# Nanobody variants against a Nocardioides DUF1697 protein

The target was a DUF1697 domain-containing protein from Nocardioides.

Target sequence: MSRTTQRYVALLRGINVGGNNKIVMKELAEAFRQAGYADVSTYINSGNLFFSADAPPTPEAVEAVIAEAFGLDIAVLIRSRDEIAEVIERAPKELDDPAVRPDVWFLRPSLSPESALAAMPEPHPEVDRIWTGPGVLYTTRVAELASKSRLTKAVGTKVYKEMSVRNWNTTRKLLALLTTP

Starting nanobody, numbered sequentially: QVQLQESGGGLEQAGDSLRLSCAASGLTLSDEDMGWFRQAPGKEREFVAYISSNGRSTYYTNSVKGRFTISRDNAKNTVYLQMNSLKPEDTAVYYCARYNGLSDPDDEGNYDYWGQGTQVTVSS

Co-folded model of the target and the binder:
């Protein structure tokens, strides 16, 4: 384990959606390099920003760079490599089932997994499953029955605004990108 | 078994229009959010457009906004992509897919049941 520098991912919420909060990923990366962040990269337009640091920045520090560069108030969640690794290690084995659509719901620090679970719609008994995890919820929906899922009712709610959702494949890709510069 | 089949591709000249269709079998499109992606030679597949199941929410990549329109005809179980003011940069294989995610509609990992694709070629 390196003791001087670690990698982090900032999960941006609600960028490049419906023509709102438009941010070009190349410009995002450059803004952070100019702000002094090291080893900056991005992954897909949904806003996964990677960097190296000696200590995790606050979400507010990251949000301030975005506000200065783009004039936008974008909420972020920050996770270290080790935190993403723990999310993956503790994930239910059901997320690997090819018959389901698996997602990871990353929670802001003030929202406990238990409180997030209580605020979620009641899962459809034949379609949806929900588990709590370290700063996350894990969900699956039976792929062939996904249109009957009740989890989609969470989208656009107040509690959903305190979450950043990434599918399981993307979540695993985050760890790969966090492991190498 | 769910199948999506794109059609309507062809050779066009810059400035022309073309309408692509995505027909579904084994899947009722009135229950589904749908998207179009494209892949140019030597490039990664990129998001083009998304439409919600009720048609009220649409989203487009910036390079096609104002030129392309995604639509649906649920009675025909079909989604369309109307492509106006075509440019050589629009040359690609176009794919439709079902959005099955809980997050950003431009993330191809949130889509399944990919069609086989239809070639669109735009000459200058």
């Amino acid at each position: 384990m390196s003791r001087t520098t670690q990698r982090y991912v900032a999960l941006l919420r609600g960028i490049n959606v419906g023509g709102n909060n438009k941010i070009v990923m190349k410009e995002l990366a450059e803004a952070f390099r100019q702000a002094g962040y090291a080893d900056v990269s991005t992954y897909i337009n949904s806003g996964n920003l990677f960097f190296s640091a000696d200590a995790p920045p606050t979400p507010e520090a990251v949000e301030a760079v975005i506000a200065e560069a783009f004039g936008l108030d974008i909420a972020v969640l920050i996770r270290s490599r080790d935190e993403i690794a723990e999310v993956i290690e503790r994930a239910p084995k059901e997320l690997d089932d090819p018959a389901v659509r698996p997602d990871v719901w990353f929670l802001r620090p003030s929202l406990s997994p238990e409180s997030a679970l209580a605020a979620m719609p009641e899962p459809h008994p034949e379609v949806d499953r929900i588990w709590t995890g370290p700063g996350v919820l894990y969900t699956t929906r039976v792929a062939e029955l996904a249109s009957k899922s009740r989890l989609t009712k969470a989208v656009g709610t107040k509690v959903y605004k305190e979450m950043s959702v990434r599918n399981w494949n993307t979540t695993r890709k985050l760890l790969a990108l966090l492991t190498t510069p | 078994q769910v199948q999506l089949q794109e059609s309507g591709g062809g050779l066009e000249q810059a400035g022309d229009s073309l309408r692509l269709s995505c027909a579904a079998s084994g899947l009722t499109l009135s229950d589904e959010d749908m998207g179009w992606f494209r892949q140019a030679p030597g490039k990664e597949r990129e998001f083009v457009a998304y439409i919600s199941s009720n048609g009220r929410s649409t989203y487009y990549t910036n390079s096609v906004k104002g030129r392309f329109t995604i639509s649906r005809d649920n009675a025909k179980n079909t989604v369309y992509l109307q492509m106006n003011s075509l440019k050589p940069e629009d040359t690609a294989v176009y794919y439709c897919a079902r959005y099955n995610g809980l997050s950003d509609p431009d993330d191809e990992g949130n889509y399944d049941y990919w069609g086989q694709g239809t070639q669109v070629t735009v000459s200058s």

All structures and outcomes here were predicted by computation, and none was measured.

## CDR1

E32Y was expected to make the nanobody a stronger binder. Its Glu32 had no lasting contact, whereas Tyr32 rested against Ser147 in a target helix. Binder Asn100 and Asp112 also gained contacts with target Arg101, so the benefit may have been partly indirect. The variant became the parent sequence.

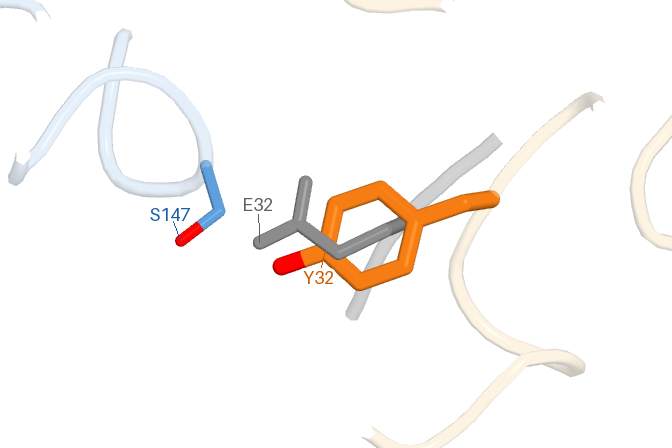
E32Y beside target Ser147, with the old side chain gray, the new one orange and target residues blue. Only one of the repeated predictions is pictured each time, with dashes for its possible hydrogen bonds; only those that persist from model to model count as bonds in the text.

## The middle of CDR3

The L102Y variant was expected to be a much weaker binder. Binder Leu102 had nestled among target Asp103, Trp105, Arg141, Leu151 and Thr152, with its backbone hydrogen-bonded to Tyr160. Tyrosine left the complex without a reliable pose, perhaps because a rigid ring fitted this pocket poorly.

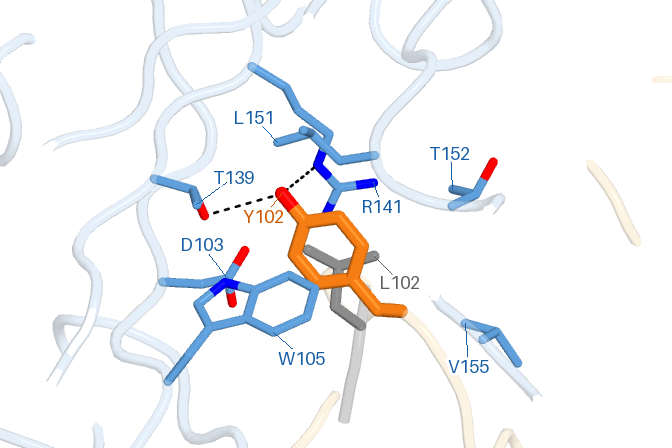
L102Y with target Asp103, Trp105, Arg141, Leu151 and Thr152.

With S103D, a much weaker binder was expected. Binder Ser103 had lain against target Val165, and the variant could not be placed with confidence. In this parent sequence, a new negative charge directly beside the binder's Asp104 may have been hard to accommodate.

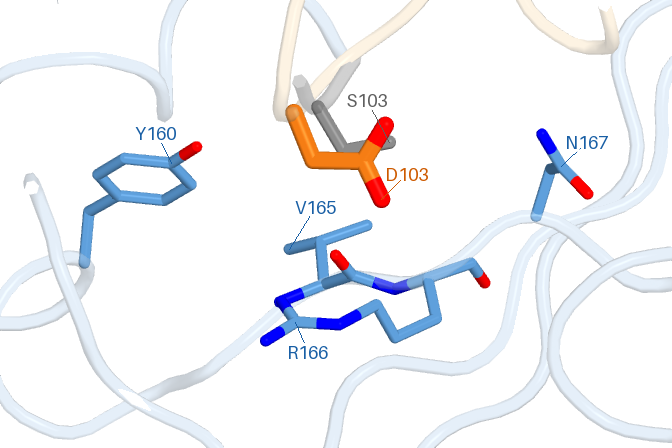
S103D laid onto the earlier pose, near target Val165 and Arg166.

D107A was also expected to give a much weaker binder. Binder Asp107 had touched target Ile44 and hydrogen-bonded to Asn167 and Thr170. Alanine's side chain cannot accept hydrogen bonds, and the lack of a dependable pose suggested that these bonds anchored the loop.

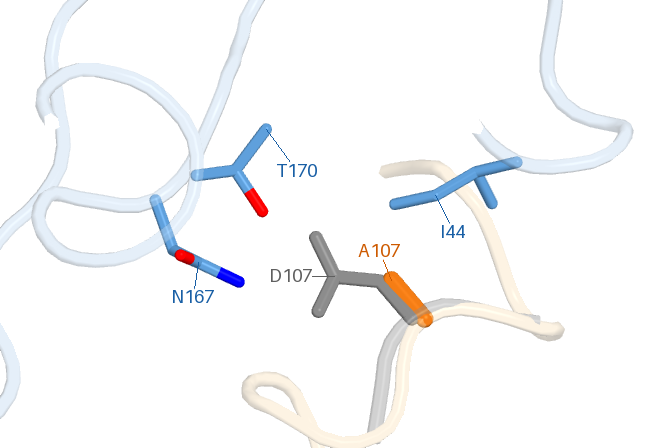
D107A laid onto the earlier pose, with target Ile44, Asn167 and Thr170.

L102F was expected to yield a weaker binder. The phenylalanine kept much of leucine's packing and reached target Val155, but lost the contact with target Asp103 and the backbone bond to Tyr160. The pose shifted, and binder Tyr32 left target Ser147. Together with the tyrosine result, this suggested a pocket better shaped for a branched aliphatic side chain than for a ring. Leu102 stayed.

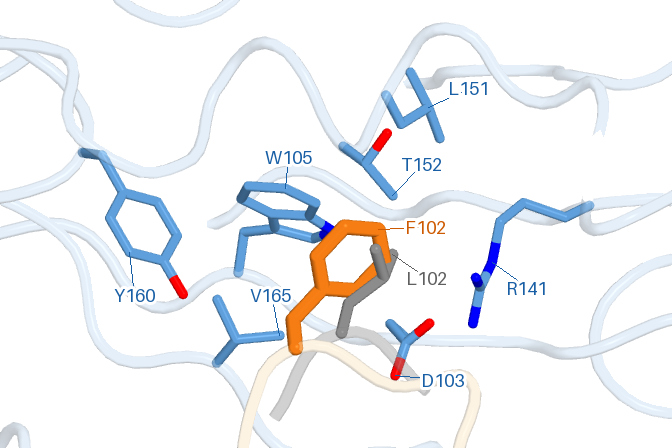
L102F with target Asp103, Trp105, Arg141, Leu151, Thr152 and Tyr160.

## CDR2 and the end of CDR3

S57K was expected to leave binding about the same. Binder Ser57 had only grazed target Gly18, and lysine found no steady partner. Although binder Tyr59 gained a contact with target Val17, the replacement was not kept.

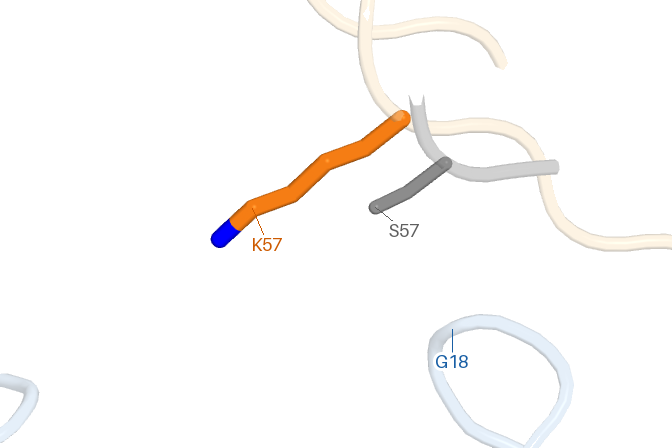
S57K near target Gly18.

The expectation for Y111W was a much weaker binder. Binder Tyr111 had merely brushed target Arg101, yet tryptophan left the pose uncertain. So slight a contact did not explain the result, though the larger ring may have disturbed the shape of CDR3.

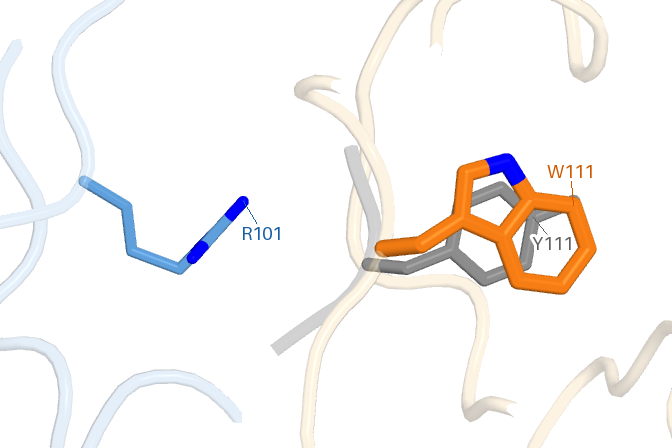
Y111W laid onto the earlier pose, near target Arg101.

## CDR3 near target Arg166 and Asn167

D104L was expected to produce a much stronger binder. Binder Asp104 had hydrogen-bonded to target Ser46 and formed a salt bridge with Arg166. Leucine gave up both and instead packed against Ile44, Ser46, Gly47 and Arg166, while binder Ser103 gained a hydrogen bond to the backbone of target Val165. Burying a carboxylate costs it its surrounding water, so a compact nonpolar group probably suited this spot better. The replacement joined E32Y in the parent sequence.

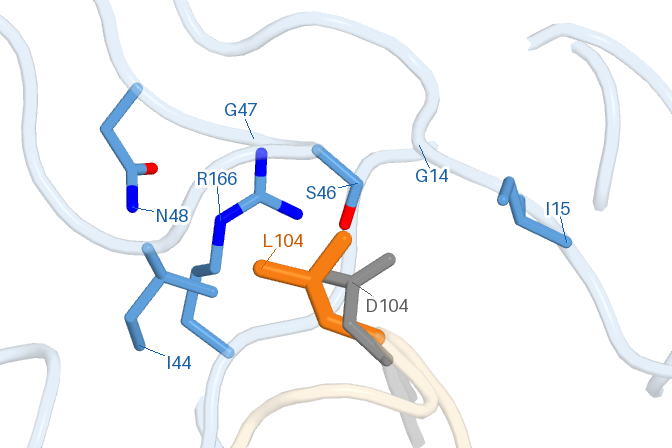
D104L with target Ile44, Ser46, Gly47 and Arg166.

For G109D, little change in binding was expected. The backbone of binder Gly109 had hydrogen-bonded to target Arg101, whereas aspartate leaned on Asn169. Binder Asn100 picked up packing against target Arg101, and the exchanges appeared to balance. Glycine was retained.

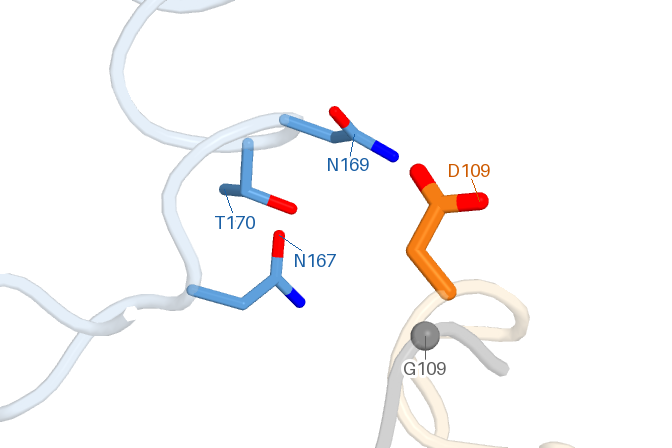
G109D with target Asn167, Asn169 and Thr170.

## CDR2 at position 59

The Y59F variant was expected to bind about as well as the parent sequence. Binder Tyr59 had lain against target Ile15, Lys22 and Ser46, and phenylalanine lay against Asn16 and Ser46. The hydroxyl seemed dispensable, but removing it offered no advantage, so tyrosine stayed.

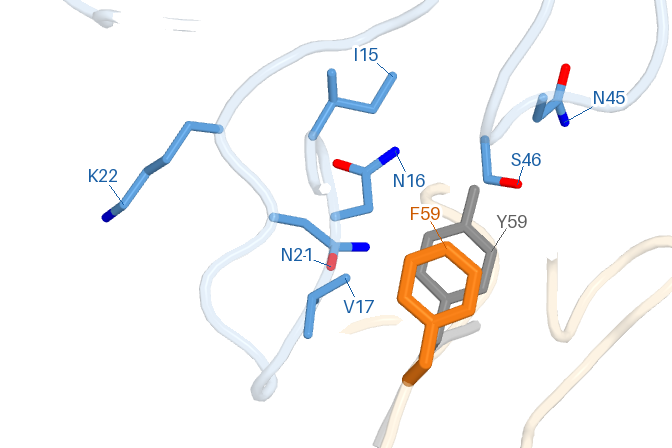
Y59F with target Ile15, Asn16, Lys22 and Ser46.

## CDR3 from position 101 to 104

L104Y was expected to be a much weaker binder. Tyrosine hydrogen-bonded to the backbone of target Leu12, Gly14 and Ser46, but lost leucine's packing on Ile44 and Gly47. The pose moved, breaking the bonds from binder Leu102, Ser103 and Asp106 to target Tyr160, Val165 and Ser46, respectively. The ring apparently made its own contacts at the expense of its neighbors.

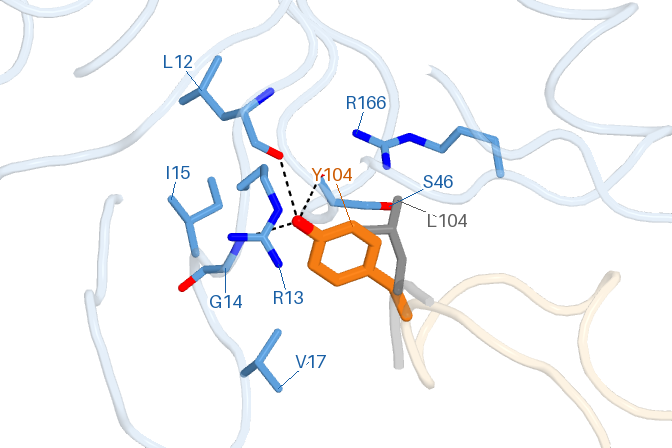
L104Y with target Leu12, Gly14, Val17, Ser46 and Arg166.

A much weaker binder was likewise expected from G101F. Binder Gly101 had made only glancing contact with target Arg141, and no trustworthy pose emerged with phenylalanine. There may have been no room for a ring, or the loop may have needed a backbone angle that glycine adopts easily.

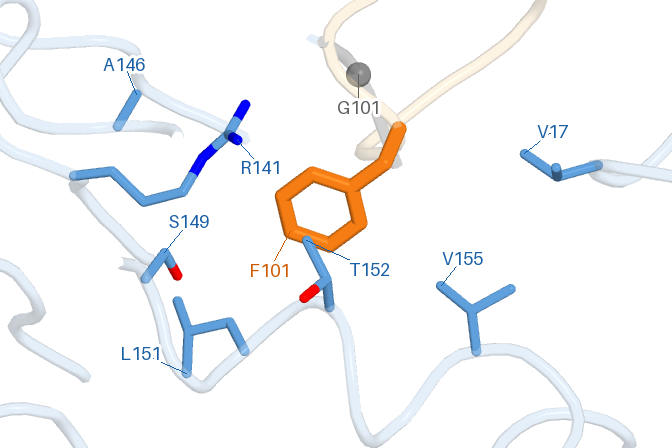
G101F laid onto the earlier pose, with target Arg141, Ala146, Leu151 and Thr152.

S103D, now made alongside Leu104, was expected to give a stronger binder. The aspartate kept serine's packing and backbone-directed hydrogen bond at target Val165, and added a bond to the Gly14 backbone and a salt bridge with Arg166. Binder Leu102 and Asp106 also gained packing on target Val165 and Ile44, respectively.

The same replacement had been strongly disfavored when binder position 104 was aspartate. A plausible reading was that the adjacent carboxylates had repelled each other or competed for target Arg166, and that D104L had removed the conflict. S103D was carried into the parent sequence.

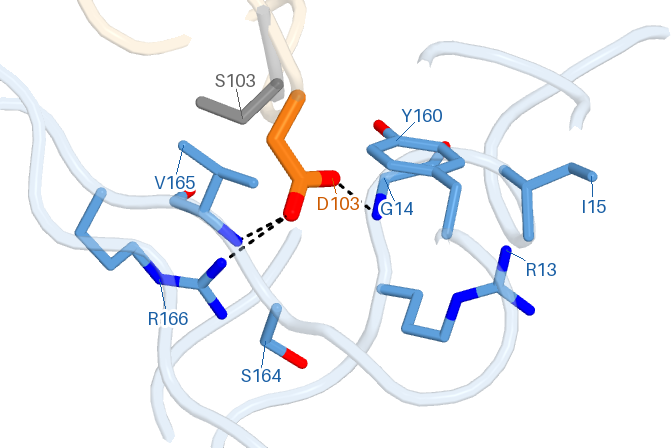
S103D with target Gly14, Val165 and Arg166.

## CDR2 beside the target's glycine-rich loop

S57Y was expected to make no appreciable difference to binding. Neither serine nor tyrosine held a steady target contact in this background. As with lysine, the side chain seemed to sit outside the working interface, and Ser57 remained.

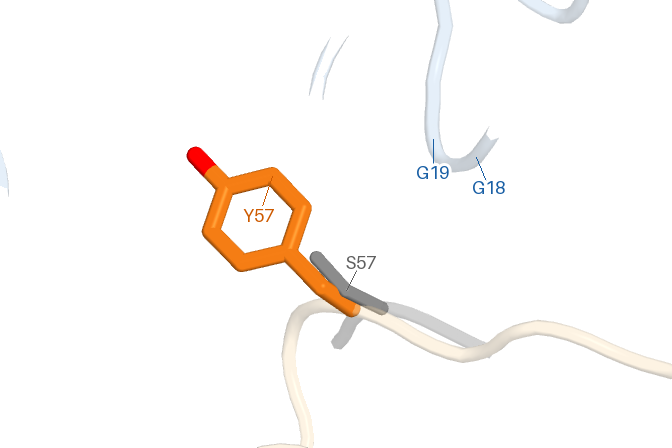
S57Y near target Gly18 and Gly19.

With T58K, the expected binding was again about level. Binder Thr58 had skimmed target Gly18, Gly19 and Asn20, and lysine skimmed only Gly19. A backbone bond from binder Asn100 to target Arg101 appeared without evident benefit, and the variant was set aside.

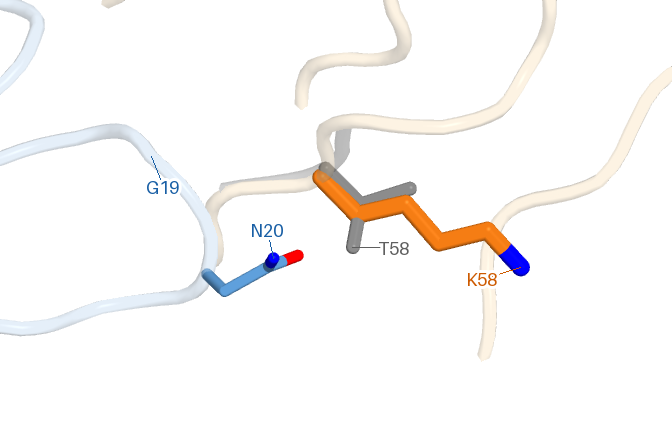
T58K near target Gly19 and Asn20.

## The surface around target Ser46

The L104F variant was expected to be a much weaker binder. Like leucine, phenylalanine touched target Ser46 and Arg166, but it traded Ile44 for Ile15 and Val17. Binder Asp103 lost its bonds to the backbone of target Gly14 and Val165. Since both aromatic replacements disrupted neighboring bonds, the ring's bulk was a likelier cause than tyrosine's hydroxyl.

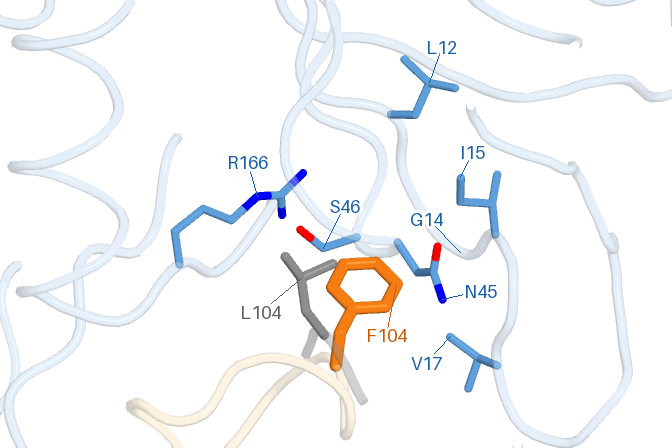
L104F with target Ile15, Val17, Ser46 and Arg166.

Y59T was expected to result in a weaker binder. Binder Tyr59 had rested on target Val17 and Ser46, whereas threonine touched Asn16 and hydrogen-bonded to its backbone. Binder Asp103 also lost its bond to target Gly14. Given that phenylalanine had been tolerated, a ring reaching target Ser46 seemed more valuable than the new polar contact. Tyr59 was kept.

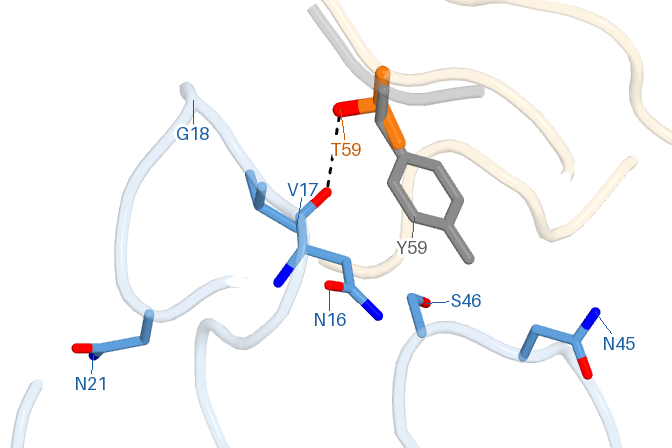
Y59T with target Asn16, Val17 and Ser46.

## The final complex

The best design was E32Y+S103D+D104L. It was expected to be a much stronger binder than the starting nanobody, and its interface was modelled with confidence.

Final sequence: QVQLQESGGGLEQAGDSLRLSCAASGLTLSDYDMGWFRQAPGKEREFVAYISSNGRSTYYTNSVKGRFTISRDNAKNTVYLQMNSLKPEDTAVYYCARYNGLDLPDDEGNYDYWGQGTQVTVSS

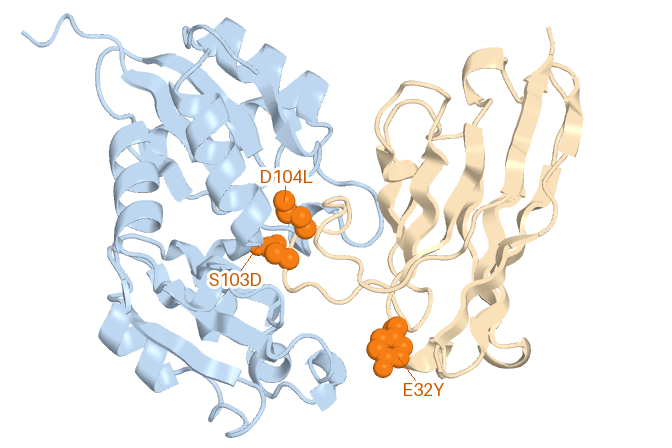
The whole final complex, with the target pale blue, the binder pale orange and side chains that differ from the start as orange spheres.

## What the target favored

The predictions favored an interface carried mainly by CDR3, with alternating nonpolar and acidic side chains. Binder position 102 did best with leucine, set among target Asp103, Trp105, Arg141 and Thr152. Position 104 also favored leucine, against target Ile44, Ser46 and Arg166. Between them, aspartate at 103 paired with target Arg166 and the nearby backbone, but helped only once Asp104 had been replaced. Binder Asp107 appeared to anchor the loop at target Asn167 and Thr170. Binder Asn100, Asp106, Gly109 and Asn110 supplied further hydrogen bonds.

Outside CDR3, the predictions favored an aromatic ring at binder position 59 and tyrosine at 32, although Tyr32's contact with target Ser147 was not evident in the final complex. The replacements tried at 57, 58 and 109 mattered little. The predictions argued against rings at binder positions 101, 102 and 104, tryptophan at 111, alanine at 107, threonine at 59, and aspartates at both 103 and 104.